# Recognition of a helix and its neighbouring strands in a Vibrio diguanylate cyclase

A tyrosine projected from the N-terminal helix of the target, a diguanylate cyclase from Vibrio, offering both an aromatic face and a hydrogen-bonding hydroxyl. Around it lay glutamates and aliphatic side chains, and beyond them strands and loops bearing several arginines.

Target sequence: MDRQCYECEEYAAVISALPDLVFVLTESGRYAAIFGGENSDLYHDGSSLKGLTLDNVLPAEKATWFKDRIKETLDCDCIKVFEYSLSADDVDTVDEATGPIGELRFEGRVSPLKSLRYGERAVVWVARNITARYHIQQQLLYQSEVDDLSKTLNRRKLFETLNDAFYAFKRYHENYCFLVVDIDNFKRINDSYGHSLGDEAIRKVAEICKLKVRKTDAIGRLGGDEFGIILKHTDEISPVAFAERLVDAVSNTLLHEELSDTRISISIGLSYFSESDTGMEDIYHRADLALYDAKRRGKNRVSTKIN

Starting minibinder, 71 residues: MTKEEILAVLRRMRDRLPPDEQKAMDRFIASFESDEGPRSEATGEFAGILVENFTEMFAGLPFMTDIFGRR

Predicted starting complex, target first:
Amino acid sequence: MDRQCYECEEYAAVISALPDLVFVLTESGRYAAIFGGENSDLYHDGSSLKGLTLDNVLPAEKATWFKDRIKETLDCDCIKVFEYSLSADDVDTVDEATGPIGELRFEGRVSPLKSLRYGERAVVWVARNITARYHIQQQLLYQSEVDDLSKTLNRRKLFETLNDAFYAFKRYHENYCFLVVDIDNFKRINDSYGHSLGDEAIRKVAEICKLKVRKTDAIGRLGGDEFGIILKHTDEISPVAFAERLVDAVSNTLLHEELSDTRISISIGLSYFSESDTGMEDIYHRADLALYDAKRRGKNRVSTKIN
Amino acid sequence: MTKEEILAVLRRMRDRLPPDEQKAMDRFIASFESDEGPRSEATGEFAGILVENFTEMFAGLPFMTDIFGRR
Repeated sequence: MDRQCYECEEYAAVISALPDLVFVLTESGRYAAIFGGENSDLYHDGSSLKGLTLDNVLPAEKATWFKDRIKETLDCDCIKVFEYSLSADDVDTVDEATGPIGELRFEGRVSPLKSLRYGERAVVWVARNITARYHIQQQLLYQSEVDDLSKTLNRRKLFETLNDAFYAFKRYHENYCFLVVDIDNFKRINDSYGHSLGDEAIRKVAEICKLKVRKTDAIGRLGGDEFGIILKHTDEISPVAFAERLVDAVSNTLLHEELSDTRISISIGLSYFSESDTGMEDIYHRADLALYDAKRRGKNRVSTKIN
Repeated sequence: MTKEEILAVLRRMRDRLPPDEQKAMDRFIASFESDEGPRSEATGEFAGILVENFTEMFAGLPFMTDIFGRR
């Protein structure tokens, strides 16, 4: 009796020293045990969850997700690893005043238990807070894919996307079109009004393009005053009509409301993907030739090259 | 409890286990000794050992853990 009581206290102290939050969850989603995770900067206090179910404490969608992951682990009889996010708003019993604020990111390592002592199958779920690492990784990914000024894809990511579209066209015969967009007389804007207004021209053109593209389309900055747009499902829309609407929308734009001579325009070169193309470079080059033609014909317009 | 006292408890727990589980406990102990603390894999192995071999010690025990709120 006395020796067993002291051993229990020693084991509880060891468990409390664990850096990760550990759950024992049953197949039905009951919290059978909770331990570890004592760093309050990383974890909220979960001790009130013991005896409750996932359905009692989480929104139905999230409770279902966790139960599906438990079942998946039990059915495979193997270790599974998942990533997921939770916030204090997701849990009915959480005091938002006394824990980490905002959305937290976790890695869940889930292992089946052999014992049926809880009346049903159960898993050990180790939750490690990875919020800081996740945000750093998202910042690095964003920096590697997005142009800061325009908030569109950067050159590298746009060409990667164009390359993927080329292979989709070749493999699945999906119809695509590529546009090269260039701000007319951009050097004049910079020379007359400084680089700050040139930067605003880039932001405005990017905004207009982003409002016109669909979620399935892509837009990126090729560099300087040039953008690229990849249109998908071009059998459902007219790419020329789309490009003409862009030209028109930009031509109605003033960079400064009080200065009528700050009106901007764009020229667009358009190319369709062709079965004769050997790579995305053919598509880009053809659009670039079309852009040159649009500029020669007086700017503020769309030109196409089919071959 | 000090880190050294915790390690002593862990080693006594290990000594009560079959050889295969002693290896898993040794991995956890080594990971716990590290400056970075135990890896989640090692923690998962340890938690499985606790539940499978020491479960009467867990039944009804309070745990001081924050996940969704502070007590």

All structures and effects on binding described here were computed, and should be read as plausible estimates rather than measurements.

That tyrosine, Y11, met the binder's first helix, as did target E10 and V14. The binder's third helix reached from target I15 and F35 to the loop at L113–Y118, with the fourth helix alongside. Each design was compared with the parent, meaning the best design up to that point.

## Around the target's N-terminal helix

Upon the F63A mutation, the complex was predicted to form about as readily as before. In the binder's fourth helix, F63 had rested against target I15 and F35; alanine made no lasting contact, and the binder adopted a different pose. The contacts did not explain why this cost so little. The parent was kept.

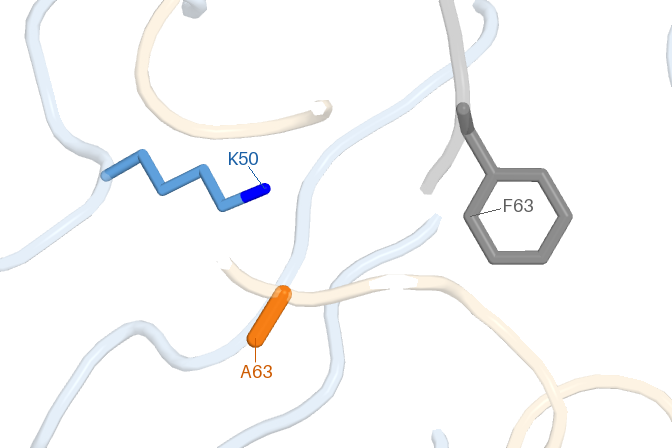
F63A near target K50, with the old binder laid onto the new pose, the old side chain gray, the new one orange and target residues blue. Dashes in these pictures mark polar contacts in a single prediction; the text goes by what most predictions agree on, which may be fewer bonds.

The R12Y form was predicted to grip the target far less tightly, and was discarded. R12, in the binder's first helix, had formed a salt bridge with target E10, and with tyrosine there the binder could not be placed reliably. A neutral ring presumably could not replace a flexible cation beside this acidic stretch.

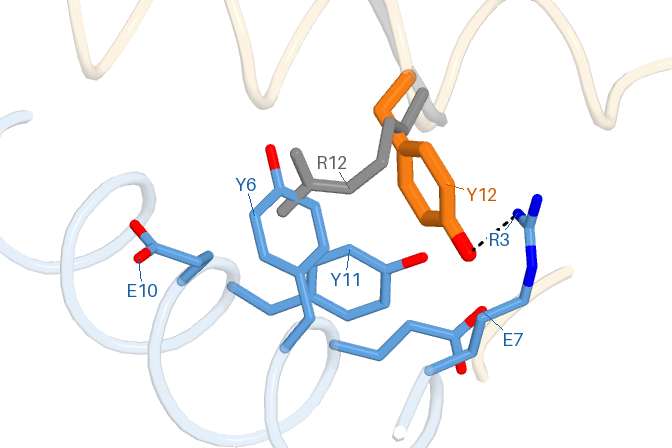
R12Y with target E7, E10 and Y11.

The D66E variant was expected to keep roughly the parent's affinity, and was not adopted. Neither acidic residue held a steady target contact from this fourth-helix position. The pose shifted and binder F63 left target I15 and F35, again suggesting that those contacts were dispensable.

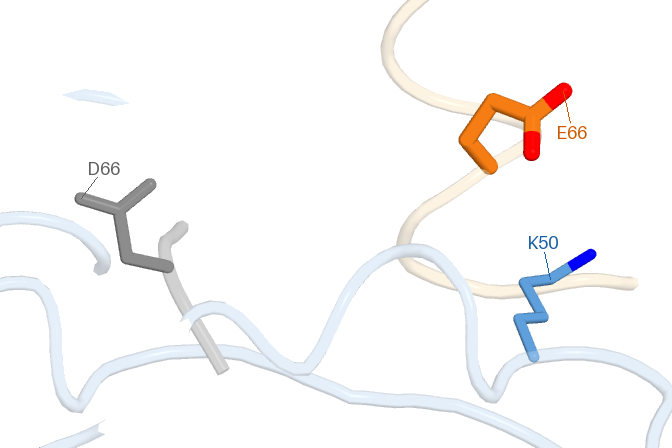
D66E near target K50, with the old binder laid onto the new pose.

For the L61N variant, the predicted affinity improved. In the loop before the binder's fourth helix, leucine had only grazed target C8 and A12, whereas asparagine settled against C8. The pose shifted, bringing binder A47 to target V124 and binder F58 to target C8. Binder F63 exchanged target I15 and F35 for A12, and binder T43 lost its hydrogen bond to target D20. Asparagine suits turns, so the benefit may have come from reseating the neighbouring helices. This design became the parent.

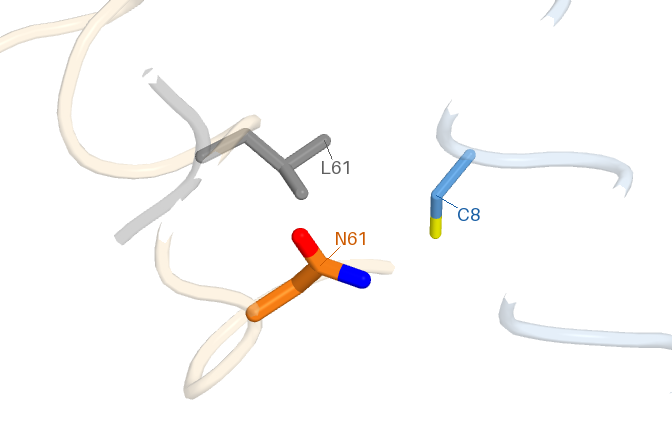
L61N beside target C8, with the old binder laid onto the new pose.

## The basic rim and the hydrophobic centre

With R71L, the modelled complex formed about as readily. The binder's terminal arginine had lain against target R117, placing like charges together, while leucine only brushed it. Any relief of repulsion may have been offset as binder F68 lost its contact with target I15 and its backbone hydrogen bond to target Y118. The parent stayed.

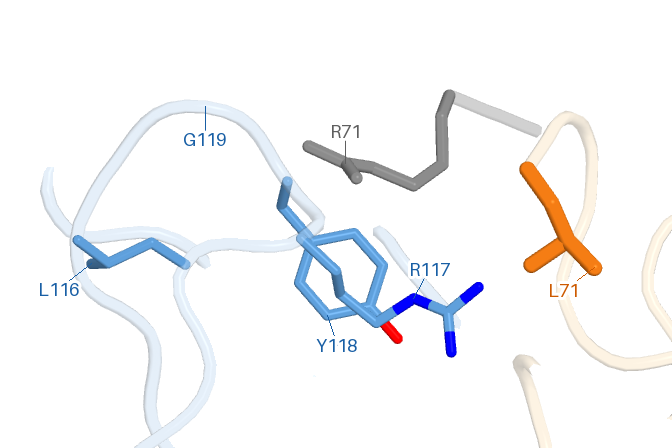
R71L with target L116, R117, Y118 and G119.

The form carrying L50Y and F63W was predicted to hold the target far less tightly, and was dropped. Binder L50, in the third helix, had nestled against target I15 and F35, and binder F63 against target A12; afterwards no dependable pose emerged. A bulky, hydroxyl-bearing ring may have fitted poorly in the hydrophobic centre, but neither mutation was tested alone.

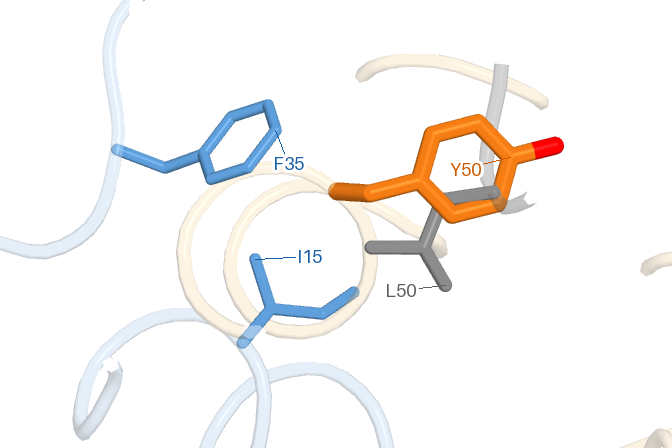
L50Y with target I15 and F35, the variant laid onto the earlier design's pose.

The R71Y variant retained about the same computed affinity, leaving the parent in place. Tyrosine gave up the contact with target R117 without finding a steady partner, and binder F68 again lost its backbone hydrogen bond to target Y118. Like leucine, it suggested that the terminal side chain mattered little on balance.

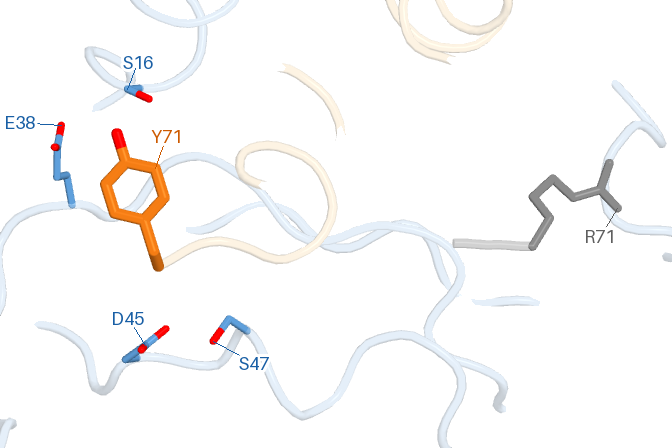
R71Y with target S16, E38, D45 and S47, the old binder laid onto the new pose.

For R39T, the modelled affinity rose. In the loop before the binder's third helix, arginine had skimmed target R128; threonine lightly touched both R128 and target D20. Binder V51 gained a backbone hydrogen bond to target R117, and binder R71 no longer held its charge near that arginine. Removing a cation beside target R128 plausibly eased repulsion. R39T joined L61N in the parent.

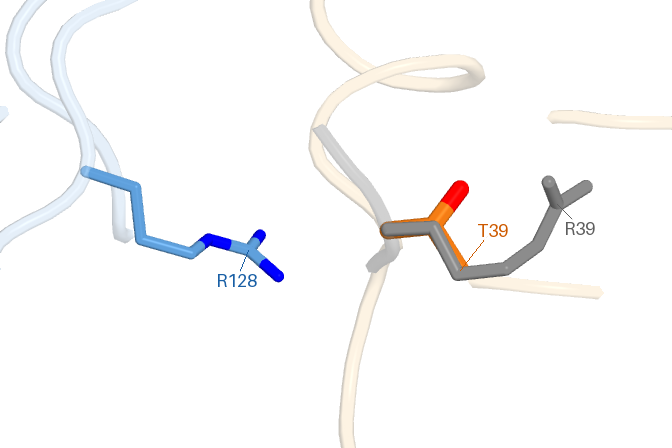
R39T beside target R128.

When F63A was made in this parent, the complex was predicted to assemble about as readily. Binder F63 now had only a glancing contact with target C8, and alanine a similarly faint one with target A12, so there was apparently little packing to lose. The mutation was not retained.

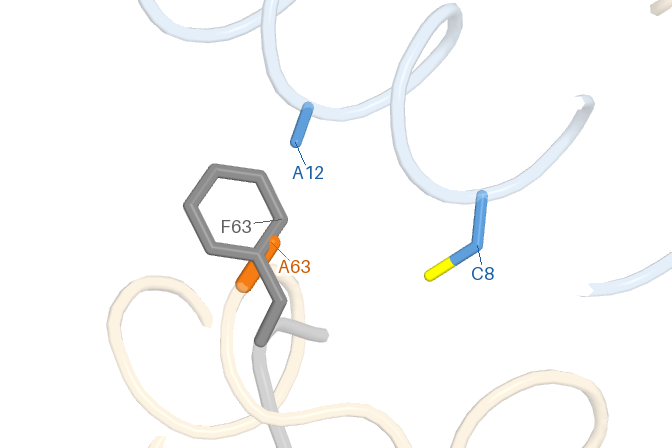
F63A with target C8 and A12.

The T39K form was expected to grip less tightly, so threonine stayed. Lysine remained at the fringe of target R128 but lost the light touch on target D20, and binder V51 parted from target Y118. With both lysine and arginine faring worse than threonine, positive charge seemed unwelcome here.

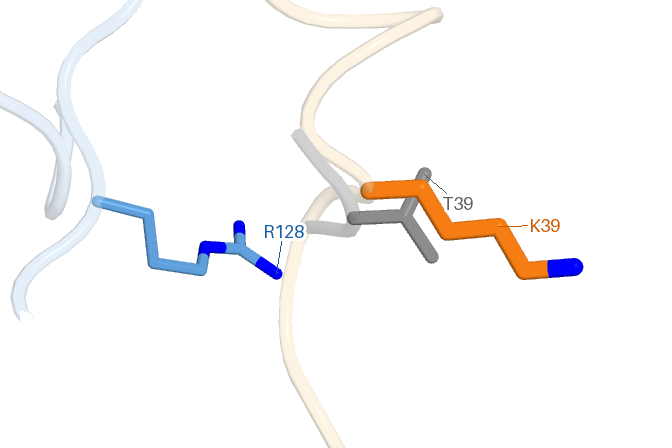
T39K beside target R128.

The L50I variant was predicted to roughly match the parent's affinity. Isoleucine preserved the contact with target I15, though not with target F35. An aliphatic side chain of the same size apparently sufficed despite its different branching. Leucine was kept.

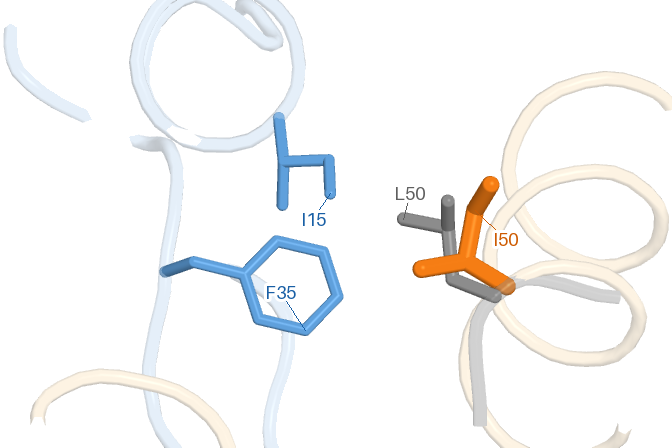
L50I with target I15 and F35.

## The binder's third helix and its neighbours

For F54H, the computed affinity declined, and the parent stood. Binder F54 had leaned on target Y11, whereas the smaller, more polar histidine found no stable contact. The pose shifted, breaking the salt bridge from binder R16 to target E7 and separating binder F58 from target Y11. A new salt bridge between binder E52 and target R117 evidently did not compensate.

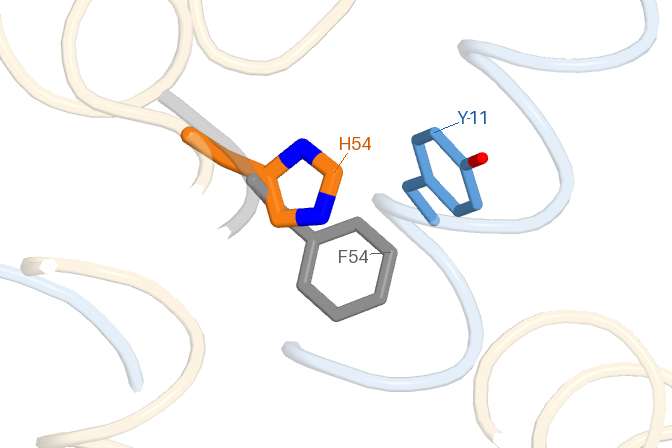
F54H beside target Y11.

Upon the paired mutations G48R and T55E, the complex was predicted to form far more readily. Glycine had scarcely reached target L113 and V124, while arginine lay against L113. At binder position 55, a hydrogen bond to target R117 became a salt bridge, and binder F54 moved from target Y11 to R117. Charge pairing, added packing and the greater helix propensity of both new residues could all have helped; this design did not separate them. Both mutations entered the parent.

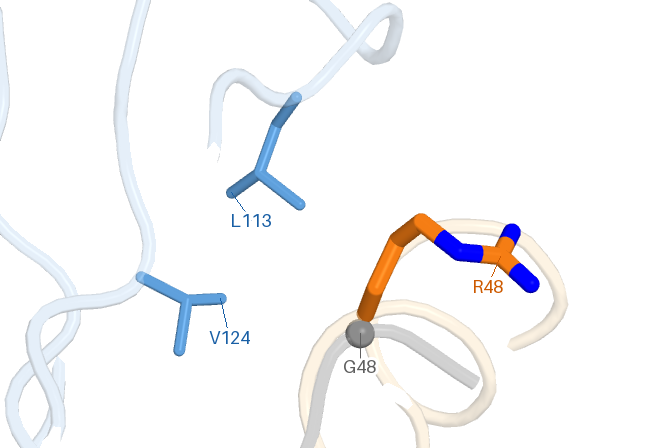
G48R with target L113 and V124.

The form combining L50F and M64F had a far weaker predicted grip, and was set aside. Binder F50 kept target I15 and added Y11, while binder F64, in the fourth helix, kept target A12 and I15 but traded Y11 for C8. Binder T43 and A47 lost target V126 and V124, respectively. The larger rings may have levered the third helix off the strands, although either mutation could have been responsible.

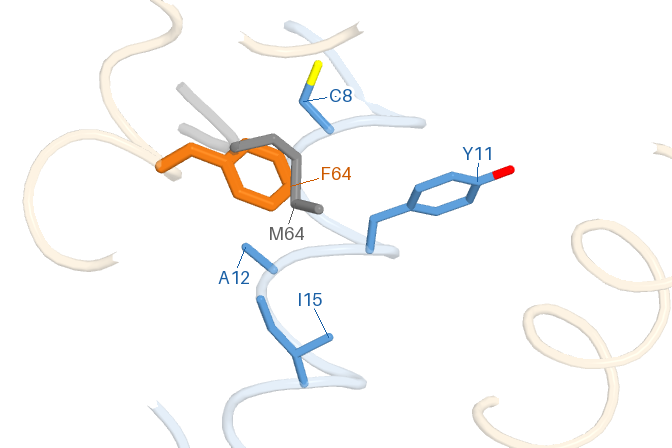
M64F with target C8, Y11, A12 and I15.

The E55G variant was expected to lose much of its affinity, and glutamate was retained. The salt bridge with target R117 dwindled to a marginal contact, and binder M64 left target Y11 and I15. Binder E56 paired with R117 instead, without rescuing the design. Both the placement of the charge and glycine's tendency to loosen a helix probably mattered.

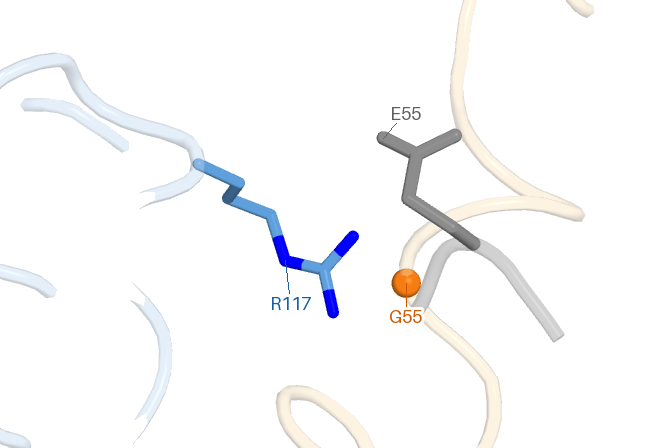
E55G beside target R117, with the old binder laid onto the new pose.

For F28L together with R48A, the predicted affinity held about steady, and the parent remained. In the binder's second helix, leucine lost phenylalanine's contact with target L18, which binder F32 and T43 took up. Alanine only grazed target L113 and V124. Unless the mutations offset each other, arginine's packing against L113 was not essential.

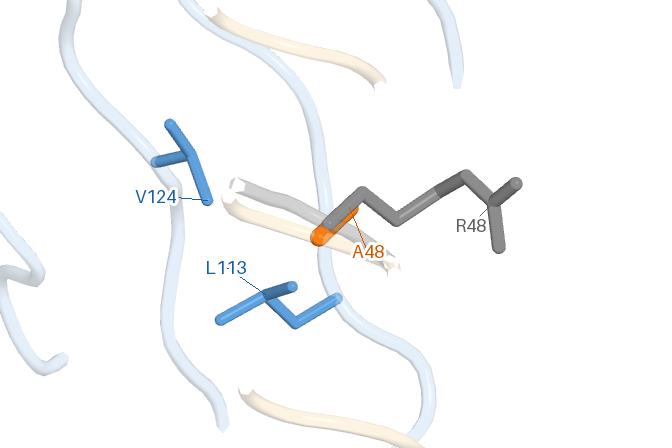
R48A with target L113 and V124.

With R48E and F68N, the modelled complex formed far less readily, and neither mutation was kept. Binder E48 left target L113 for a salt bridge with target R109, in a different pose. Binder F68 had covered target I15 and F35 and made a backbone hydrogen bond to target Y118; asparagine sustained none of this. Losing that hydrophobic anchor was a plausible cause, but the new charge could also have drawn the binder out of place.

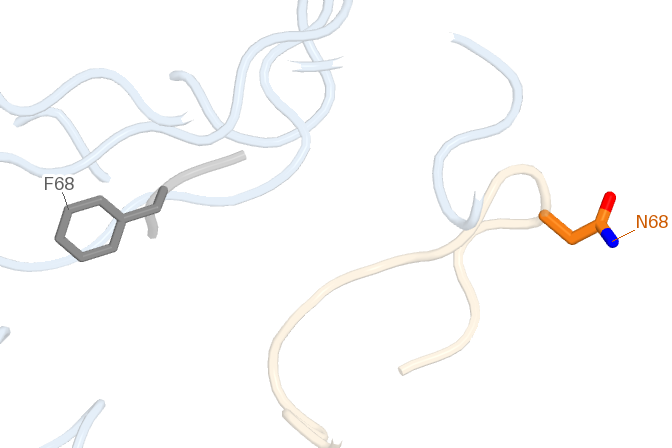
F68N, with the old binder laid onto the new pose.

## The interface as a whole

The best design carried R39T, G48R, T55E and L61N, and was predicted to bind far better than the start, in a confidently modelled pose.

Its sequence: MTKEEILAVLRRMRDRLPPDEQKAMDRFIASFESDEGPTSEATGEFARILVENFEEMFAGNPFMTDIFGRR

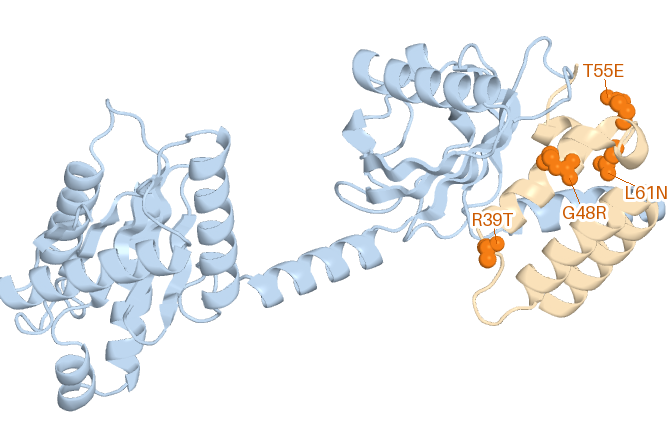
The final complex, with the target pale blue, the binder pale orange and side chains that differ from the start as orange spheres.

The predictions favoured a hydrophobic centre with matched charges around it. Binder F46, L50, M64 and F68 surrounded target I15, binder M13 and F58 met target Y11, and aliphatic residues of the first helix covered target V14. Leucine or isoleucine suited binder position 50, and phenylalanine suited 54. At the edges, the preferred binder had arginine at 12 facing target E10, glutamate at 55 facing target R117, neutral threonine at 39 near target R128, and asparagine at 61 beside target C8. Binder positions 63, 66 and 71 tolerated the single mutations tried.

The predictions argued against tyrosine at binder position 12, a cation at 39, histidine at 54 and glycine at 55. On the less certain evidence of paired mutations, they also disfavoured extra aromatic bulk around 50 and 64, and a polar residue at 68 combined with an acid at 48.